A single histidine stands out on this target's surface: acidic residues flank it in the sequence, and greasy leucines lie close by. The target is a YhbY family RNA-binding protein from a Tissierellia bacterium, and the binder is a nanobody. Everything said here about structure or binding comes from computed models, and none of it has been measured.

The target's sequence: MISGKDRSYLKGLAHNLQPLLHIGKNGLSESFYAEADKILDDHELVKFAILDAADLKAKPTANQVAEALEAEFIQAVGKKFVLYRRSRTLSAADRIRLP
The starting nanobody's sequence: QVQLQESGGGLVQAGESLRLSCAASGGTFSNYDMGWFRQAPGKEREFVASILRYGFTQYAMDFVKGRFTISRDNSKNTLYLQMNSLKPEDTAVYYCAAARNANVLIAGQPSVYWGQGTQVTVSS

The two are predicted to dock like this:
């Protein structure tokens, strides 16, 4: 659970992120979830992009993925969304320091 | 822990090119996201470019994109910054940086590993 201040900070960090994962015509497959879980554990704050072929809306998709991966929804803009999850494998020094 | 050493700085004339190198040791280079920052006299250190261990690159869009190219060679544990069409305002100490988390790196948080810096001076 993150505070409103933490959420604001994370939205600021996310502003210039490049998407690390793309959701294509195969949608929210098992392989997508496995890769998303790993990337969230490596970077904690991750931007996703929904390709036109997926025919998905950003906010509903973001909420579904966040629930499935036990991640926090940070924002959705256009065809992109940002999730946050504190890493289970990184040391405290390597995790994002929140205000 | 990882140790970083920059090289390739120097004095050049406006319009010329330089290639900076950063040698990494003391860790598994492929597990780090890498970046370049610079600090001009009397200014705060600013982000220049980053390259993630996944190969994604990010540039400070306001002043460097199109002239600078970041790259890495994991087999040599080396980060590069190719700087073309140099201008006097590019004069700064350039720092190599590394972190296990790209968001920590870009934010410049305390756990970032820093090199000692290499001076780049561009005369008109």
């Amino acid at each position: 659970m993150i505070s409103g201040k933490d959420r604001s900070y994370l939205k600021g960090l996310a502003h210039n992120l490049q998407p690390l994962l793309h959701i294509g015509k195969n949608g929210l497959s098992e392989s997508f979830y496995a890769e998303a879980d790993k990337i969230l554990d490596d970077h904690e704050l991750v931007k996703f992009a929904i390709l036109d072929a997926a025919d998905l809306k950003a906010k509903p998709t973001a909420n579904q993925v966040a629930e499935a991966l036990e991640a926090e929804f940070i924002q959705a803009v256009g065809k992109k969304f940002v999730l946050y999850r504190r890493s289970r494998t990184l040391s405290a020094a390597d995790r994002i320091r929140l205000p | 822990q990882v140790q970083l050493q920059e090289s390739g700085g120097g004095l050049v004339q406006a319009g010329e090119s330089l290639r900076l190198s950063c040698a990494a040791s003391g860790g598994t280079f492929s597990n780090y996201d890498m970046g370049w920052f610079r600090q001009a006299p009397g200014k705060e250190r600013e982000f220049v470019a980053s390259i993630l261990r996944y190969g994604f690159t990010q540039y400070a869009m306001d002043f460097v994109k199109g002239r600078f190219t970041i790259s890495r060679d994991n087999s040599k544990n080396t980060l590069y910054l190719q700087m073309n069409s140099l201008k006097p305002e590019d004069t700064a100490v350039y720092y190599c940086a590394a972190a296990r988390n790209a968001n920590v790196l870009i934010a410049g948080q305390p756990s970032v590993y820093w090199g000692q810096g290499t001076q780049v001076t561009v005369s008109s």

Residues are numbered sequentially along each chain. The histidine is the target's H43, with D42 and E44 on either side. In the starting model the binder reaches it with L52 and Y54 from CDR2 and with N101 and N103 from CDR3. Around it, the binder's R53 forms a salt bridge with the target's D42, its F56 rests on L20, and its V104 rests on I96. At the far end of CDR3, Q109, P110 and S111 meet the target's A93 and R97. Each variant below changes the best design so far, and each question can be guessed at before reading on.

Does the replacement A102L, in the binder's CDR3, weaken the predicted interaction between the binder and the target? No, the interaction is predicted to tighten. A102 only grazes the target's H43. L102 packs against that histidine, and its own backbone hydrogen-bonds to it. The binder's F56 loses its packing on the target's L20, but the model still favors the change, probably because the larger nonpolar side chain covers more of H43. L102 is carried forward.

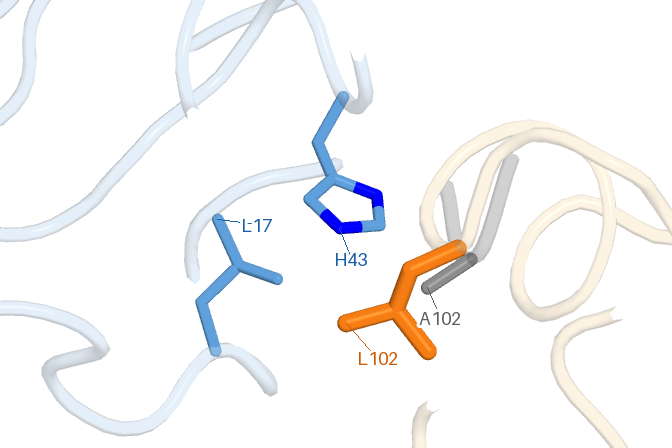
A102L beside the target's L17 and H43, with the old side chain in gray, the new one in orange and the target's residues in blue. In every panel, a dashed line is a polar contact in that particular model; only those that persist from model to model count as bonds in the text.

Hypothetically, would I106T, also in CDR3, make this binder worse at binding the target or better? Worse, according to the prediction. I106 lies lightly against the target's L17, and T106 keeps no lasting contact with the target. The binder's L52 gains packing on H43, which does not make up the difference. A likely reason is that threonine is smaller and more polar than isoleucine, so it suits a leucine neighbor less well. I106 stays.

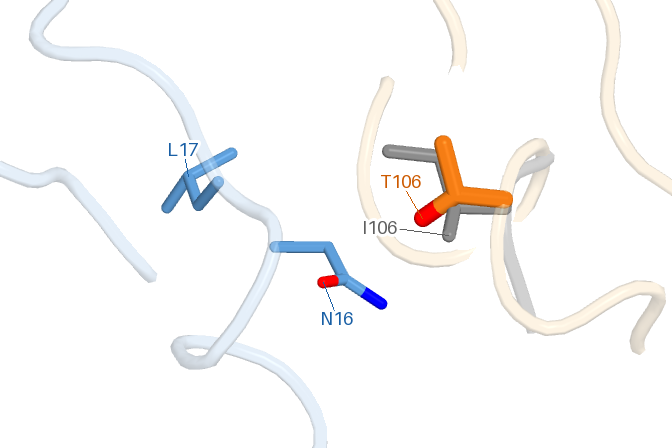
I106T beside the target's N16 and L17.

Is the double replacement R100W with I106S, both in CDR3, a neutral change as far as predicted binding goes? No, it is detrimental, and by a large margin. R100 packs on the target's D94 and forms a salt bridge with it, while I106 touches L17 lightly. With both changed, the model no longer places the binder reliably. Tryptophan has no charge to offer D94, which may be part of the trouble, but the variant cannot divide the loss between its replacements. Neither is kept.

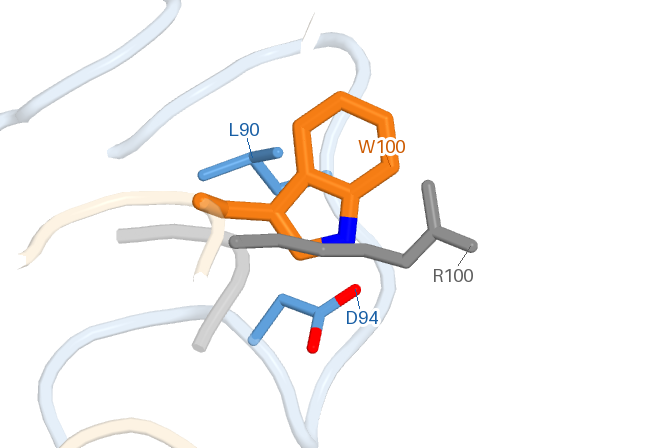
R100W beside the target's L90 and D94.

Is the N103F variant, changed in the middle of CDR3, predicted to be a stronger or weaker binder than the best design so far? Weaker. The side chain of N103 hydrogen-bonds to the target's backbone at H43 and L45, and it packs on L45 and I96. F103 keeps that packing and adds L13 and L17, but the hydrogen bonds are gone. The binder's L102 also loses its packing and its backbone hydrogen bond at H43. Phenylalanine's side chain cannot hydrogen-bond as asparagine's does, and the added greasy contact seems not to repay that. N103 stays.

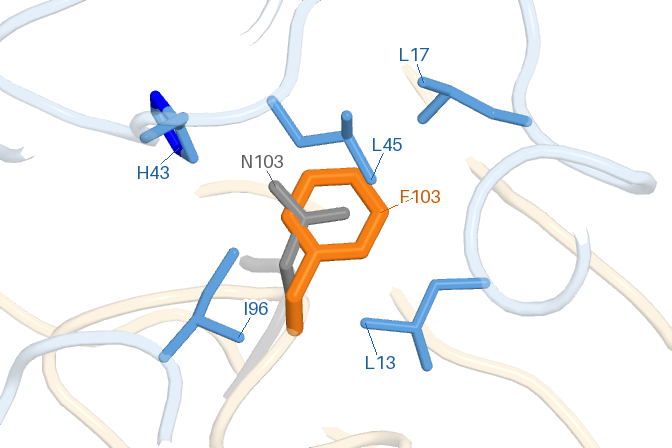
N103F beside the target's L13, L17, H43, L45 and I96.

Does the V104R variant, one position further along CDR3, retain, exceed or fall short of the predicted binding of the best design so far? It falls far short of it. V104 is a compact nonpolar residue packed on the target's I96. With R104 the model finds no dependable position for the binder, so there are no new contacts to read. Arginine is both much larger than valine and charged, and either difference could plausibly be at fault. V104 stays.

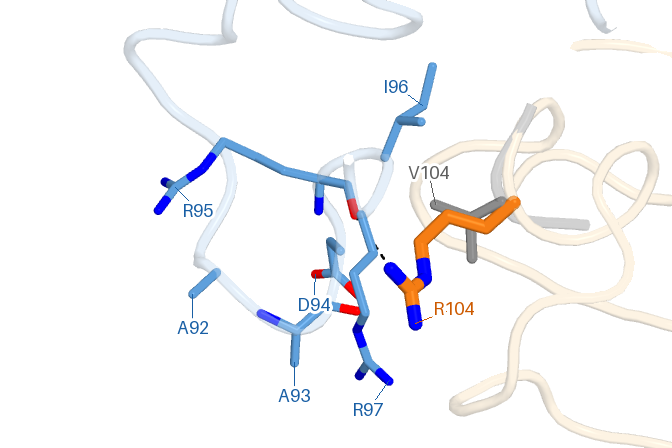
V104R beside the target's A92, A93, D94, R95, I96 and R97.

Does the replacement Y59R, at the end of CDR2, weaken the predicted interaction between the binder and the target? Yes, it is predicted to weaken it. Y59 packs on the target's L17, Q18 and L20, and its side chain hydrogen-bonds to the backbone of Q18. R59 turns to N16 instead, packing on it and hydrogen-bonding to both its side chain and its backbone. Elsewhere, the binder's R53 loses its salt bridge with D42 and L102 loses its packing on H43. The new polar contacts probably do not replace what the aromatic ring gave against the leucines. Y59 stays.

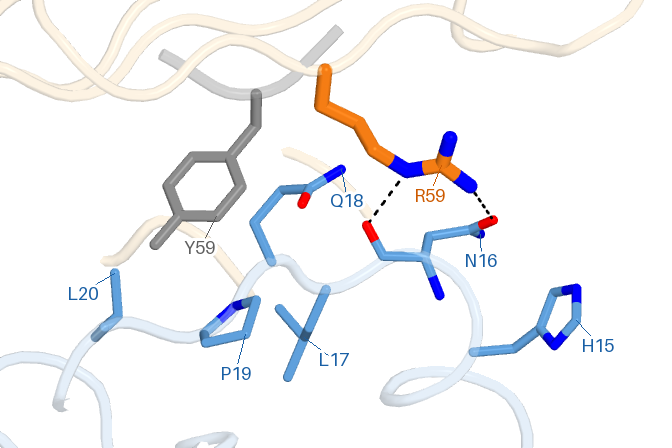
Y59R beside the target's H15, N16, L17, Q18, P19 and L20.

Hypothetically, would A107L, in the later part of CDR3, make this binder worse at binding the target or better? Better, the model predicts. A107 just brushes the target's Y9 and L13, whereas L107 packs firmly on L13. The binder's L52 also gains packing on H43, while N103 gives up its packing on L45. The likeliest reason is simple: a larger nonpolar side chain meets a nonpolar neighbor. L107 joins L102 in the best design so far.

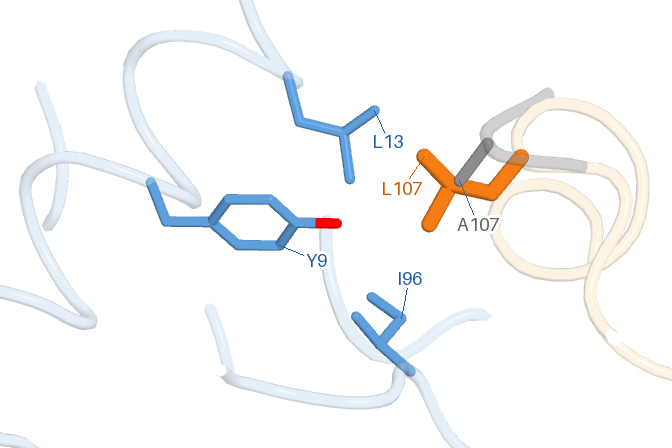
A107L beside the target's Y9, L13 and I96.

Is Q109E, near the end of CDR3, a neutral change as far as predicted binding goes? No, it is strongly detrimental. The side chain of Q109 hydrogen-bonds to the target's backbone at R95 and R97 and packs on R97. With E109 the model gives no placement worth trusting. The two side chains are nearly the same size, so the added negative charge is the likely culprit. Even so, a negative charge might have been expected to suit the neighboring arginines, and the contacts do not show why it fails. Q109 stays.

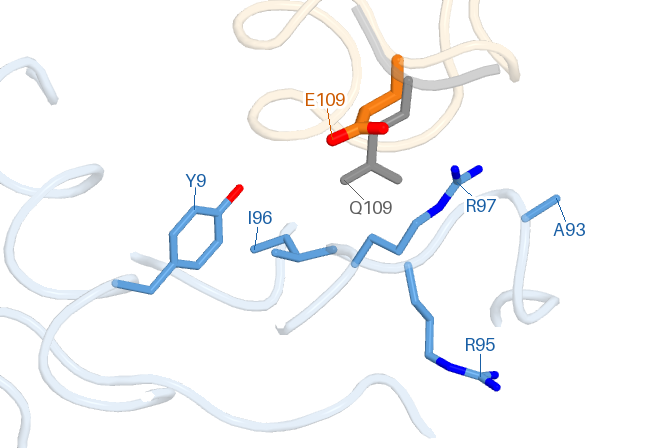
Q109E beside the target's Y9, A93, R95, I96 and R97.

Is the variant carrying L102N and S111H, both in CDR3, predicted to be a stronger or weaker binder than the best design so far? Much weaker. N102 hardly meets the target's H43, losing both the packing and the backbone hydrogen bond that L102 has there. H111 still packs on A93, but it lacks the hydrogen bond that the side chain of S111 makes to the backbone of A93. The binder's Y54 gains packing on H43, which is not enough to compensate. Contacts are lost at both positions, so the blame cannot be divided here. L102 and S111 stay.

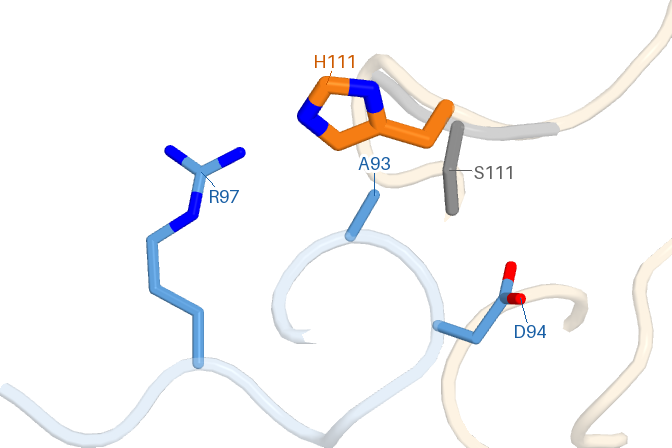
S111H beside the target's A93, D94 and R97.

Does the variant carrying F56V in CDR2 and L107Y in CDR3 retain, exceed or fall short of the predicted binding of the best design so far? It falls far short. V56 scarcely reaches the target's L20, on which F56 packs. Y107 still packs on L13 and even adds a hydrogen bond to its backbone. Elsewhere, the binder's V104 loses packing on R95, and Q109 loses its hydrogen bond to the backbone of R95 and its packing on R97. Valine's smaller size may explain the gap at L20, but the overall loss belongs to the pair. F56 and L107 stay.

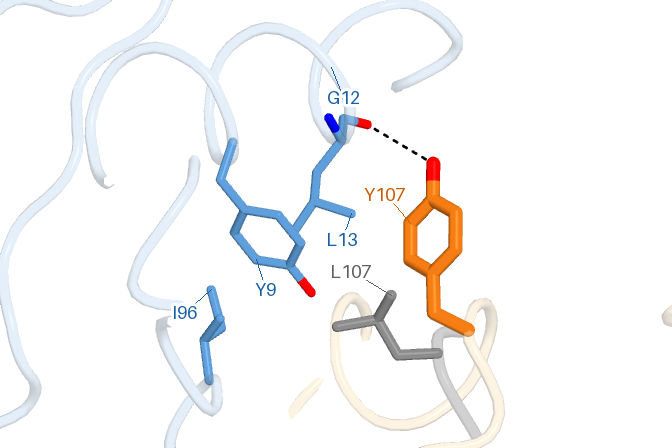
L107Y beside the target's Y9, G12, L13 and I96.

Does the replacement F56L, in CDR2, weaken the predicted interaction between the binder and the target? No, the interaction is predicted to be essentially unaffected. F56 packs on the target's L20, and so does L56. Both side chains are bulky and nonpolar, which is probably what this spot asks for, and the aromatic ring seems to bring no special advantage. With nothing gained, the best design so far keeps F56.

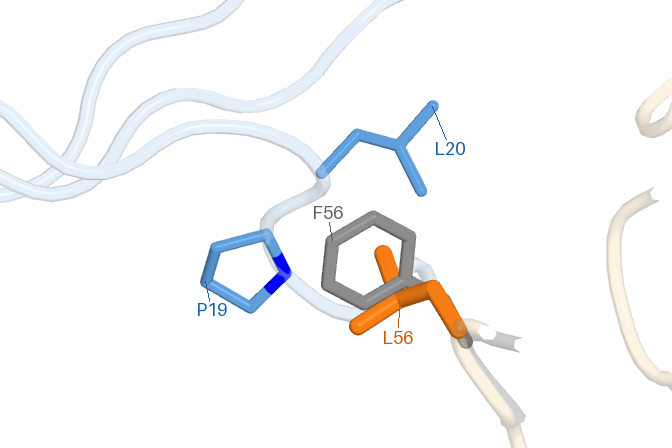
F56L beside the target's P19 and L20.

Hypothetically, would V104Y, in CDR3, make this binder worse at binding the target or better? Much worse, by the prediction. In the best design so far, V104 packs on the target's D94 and R95. With Y104 the model again loses any firm idea of where the binder sits. Tyrosine carries no charge, so charge cannot be the whole story at this position. Its size, which it shares with the arginine tried earlier, is the more likely problem. V104 stays.

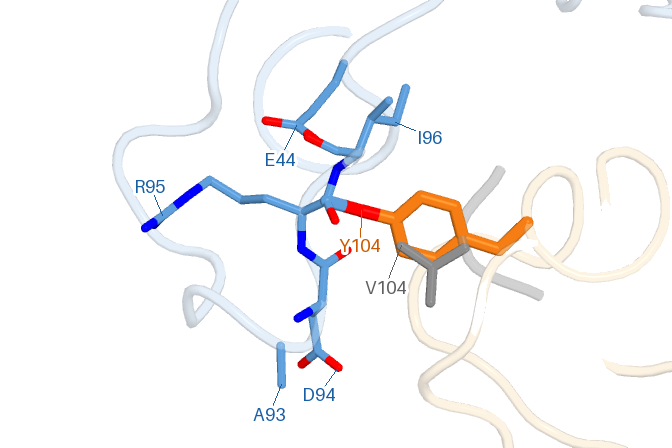
V104Y beside the target's E44, A93, D94, R95 and I96.

Is S111H, now made alone in CDR3, a neutral change as far as predicted binding goes? No, it is detrimental, again by a large margin. The side chain of S111 hydrogen-bonds to the backbone of the target's A93 and packs on A93, whereas H111 makes only faint contact with A93 and D94. The whole binder shifts in the model. N101 loses its hydrogen bonds to E44 and to the backbone of D94, along with its packing on L90. It gains one to the backbone of H43, and Q109 gains one to Y9. Histidine's greater bulk is a plausible cause. This replacement alone is enough for a large predicted loss, so the earlier pair says little about L102N. S111 stays.

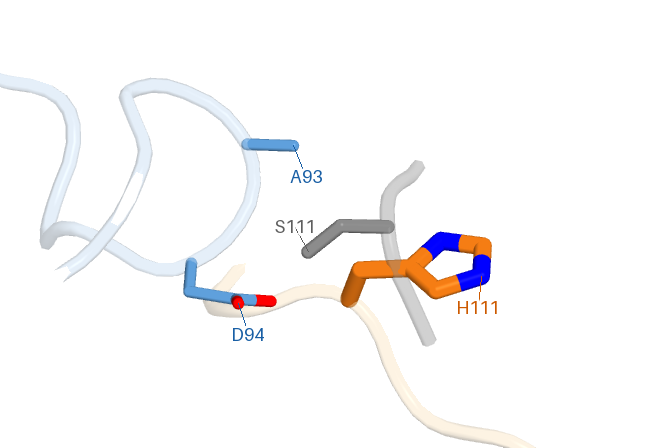
S111H beside the target's A93 and D94.

Is the variant carrying D33N in CDR1 and G108Q in CDR3 predicted to be a stronger or weaker binder than the best design so far? Stronger, and by a wide margin. The contacts do not explain it. D33 hydrogen-bonds to the target's H43, and N33 barely meets it. Position 108 has no lasting contact with the target before or after. One possible factor is that D33N removes a negative charge from a region where the target has its own, at D42 and E44. The pair was not separated, so G108Q may matter too. Both replacements are carried forward with L102 and L107.

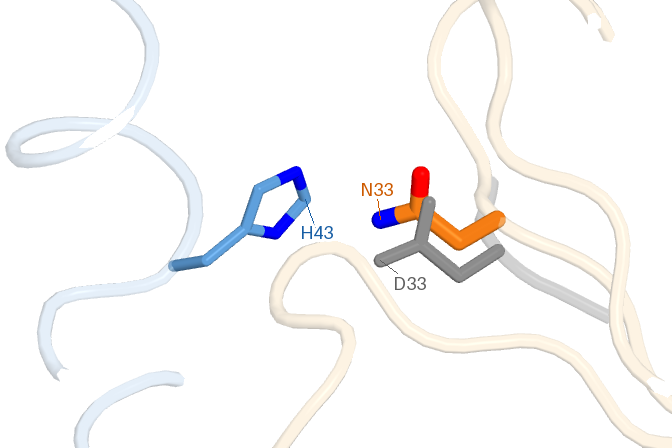
D33N beside the target's H43.

Does the L52Y variant, changed in CDR2, retain, exceed or fall short of the predicted binding of the best design so far? It falls far short. L52 packs on the target's L20, while Y52 packs on H43 instead. The binder's neighboring Y54 also loses its hydrogen bond to D42. Tyrosine is larger and more polar than leucine, so it is probably a poorer partner for L20, and its contact with the histidine does not make up for that. L52 stays.

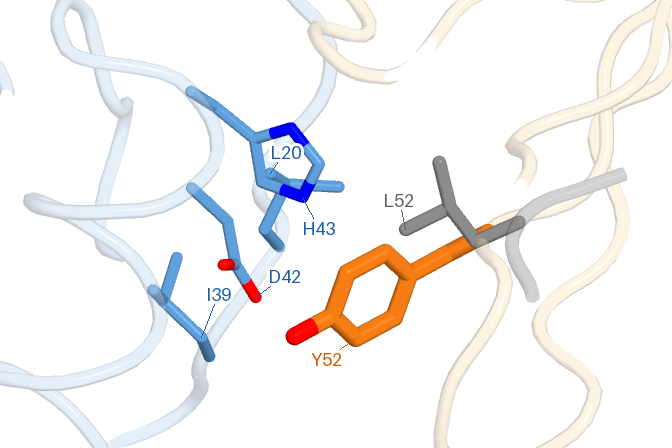
L52Y beside the target's L20, I39, D42 and H43.

Does the replacement N101S, early in CDR3, weaken the predicted interaction between the binder and the target? Yes, it is predicted to weaken it greatly. N101 packs on the target's H43, and its side chain hydrogen-bonds to E44 and to the backbone of D94. With S101 the model cannot settle the binder on the target. Serine is also polar, but it is shorter, so it probably cannot span the same set of partners. N101 stays.

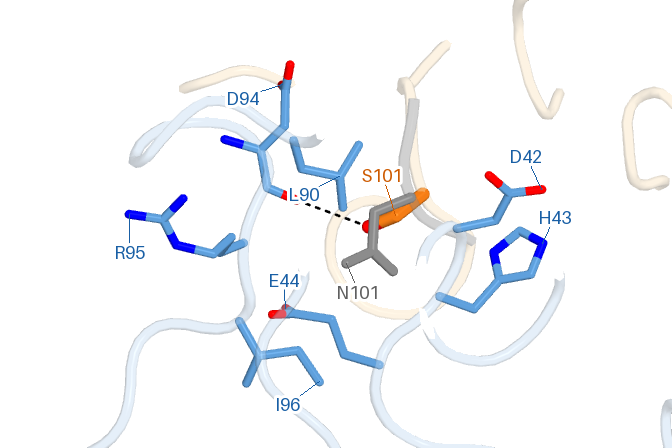
N101S beside the target's D42, H43, E44, L90, D94, R95 and I96.

Hypothetically, would N101S combined with L107G, both in CDR3, make this binder worse at binding the target or better? Much worse, the model predicts. The variant gives up N101's contacts with H43, E44 and D94 and also L107's packing on the target's L13, and no reliable arrangement replaces them. Glycine has no side chain to offer L13. Still, N101S alone already brings a large predicted loss, so the share due to L107G stays unknown. N101 and L107 both stay.

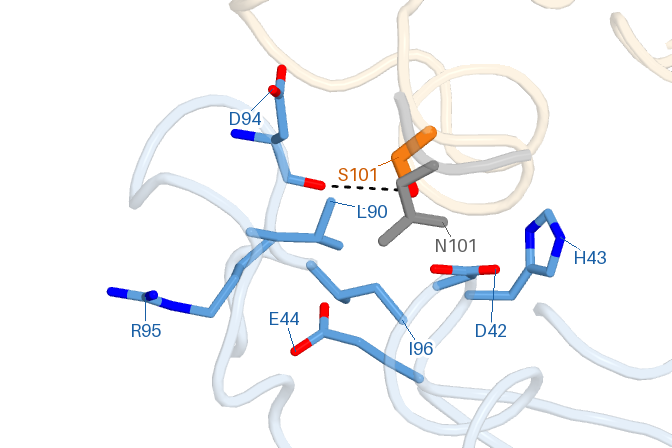
N101S, from the variant that also carries L107G, beside the target's D42, H43, E44, L90, D94, R95 and I96.

Is V104E, in CDR3, a neutral change as far as predicted binding goes? No, it is strongly detrimental. V104 packs on the target's D94 and R95, and with E104 the model offers no credible placement. A positive, a neutral and a negative side chain have now all failed here. What they share is being larger than valine, so limited room is the simplest inference. V104 stays.

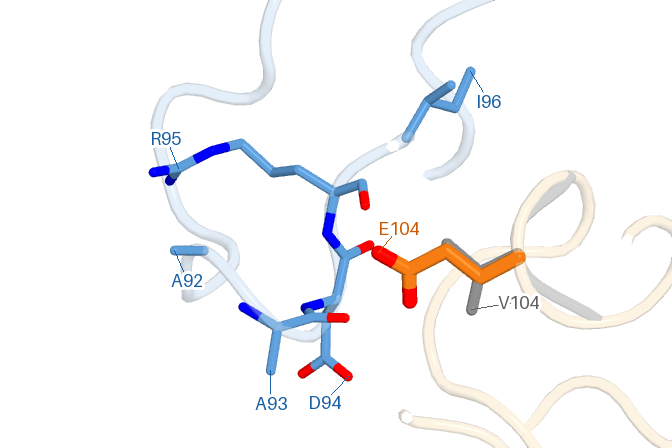
V104E, laid onto the earlier design's pose, beside the target's A92, A93, D94, R95 and I96.

The best design overall is therefore the one carrying D33N, A102L, A107L and G108Q, and it is predicted to bind far better than the starting nanobody.

The final nanobody's sequence: QVQLQESGGGLVQAGESLRLSCAASGGTFSNYNMGWFRQAPGKEREFVASILRYGFTQYAMDFVKGRFTISRDNSKNTLYLQMNSLKPEDTAVYYCAAARNLNVLILQQPSVYWGQGTQVTVSS

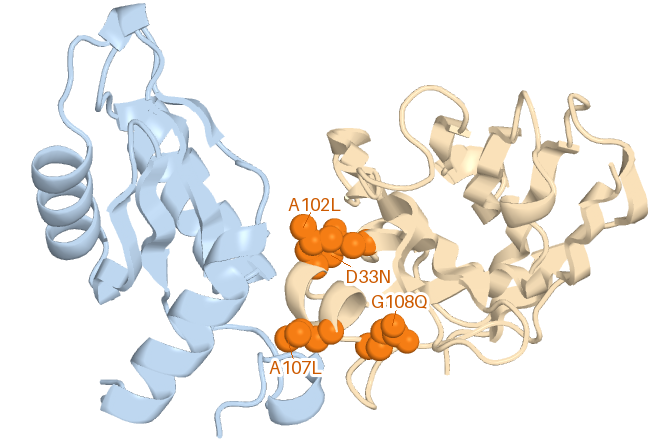
The whole final complex, with the target in pale blue, the binder in pale orange and the side chains that differ from the start as orange spheres.

What does this target want from a binder? Around H43, the predictions favor asparagine at binder positions 101 and 103, where its side chain hydrogen-bonds to the target, and leucine at 102. Serine at 101 and phenylalanine at 103 are both predicted to cost binding. Against the target's leucines, they favor leucine at 52 and 107, phenylalanine or leucine at 56, and tyrosine at 59. Isoleucine at 106 is preferred to threonine.

Position 104 calls for a compact nonpolar residue, and every larger one tried is predicted to fail badly. Near A93 and R97, the predictions favor a neutral glutamine at 109 and a small serine at 111, and they disfavor glutamate and histidine there. In the final model, R53 forms a salt bridge with D42 despite lying near the like-charged K38, Y54 hydrogen-bonds to both of those target residues, and R100 packs on L90 and D94. Of these three, only R100 was changed, and only alongside I106, so its own worth is unsettled.

Some doubts remain. The gain from D33N and G108Q belongs to the pair, and valine at 56, asparagine at 102, and tyrosine or glycine at 107 were never tried alone. Overall, the predictions favor filling the leucine-lined areas with nonpolar bulk, keeping the side chains that hydrogen-bond to the target's backbone, and avoiding added size where the fit already looks close.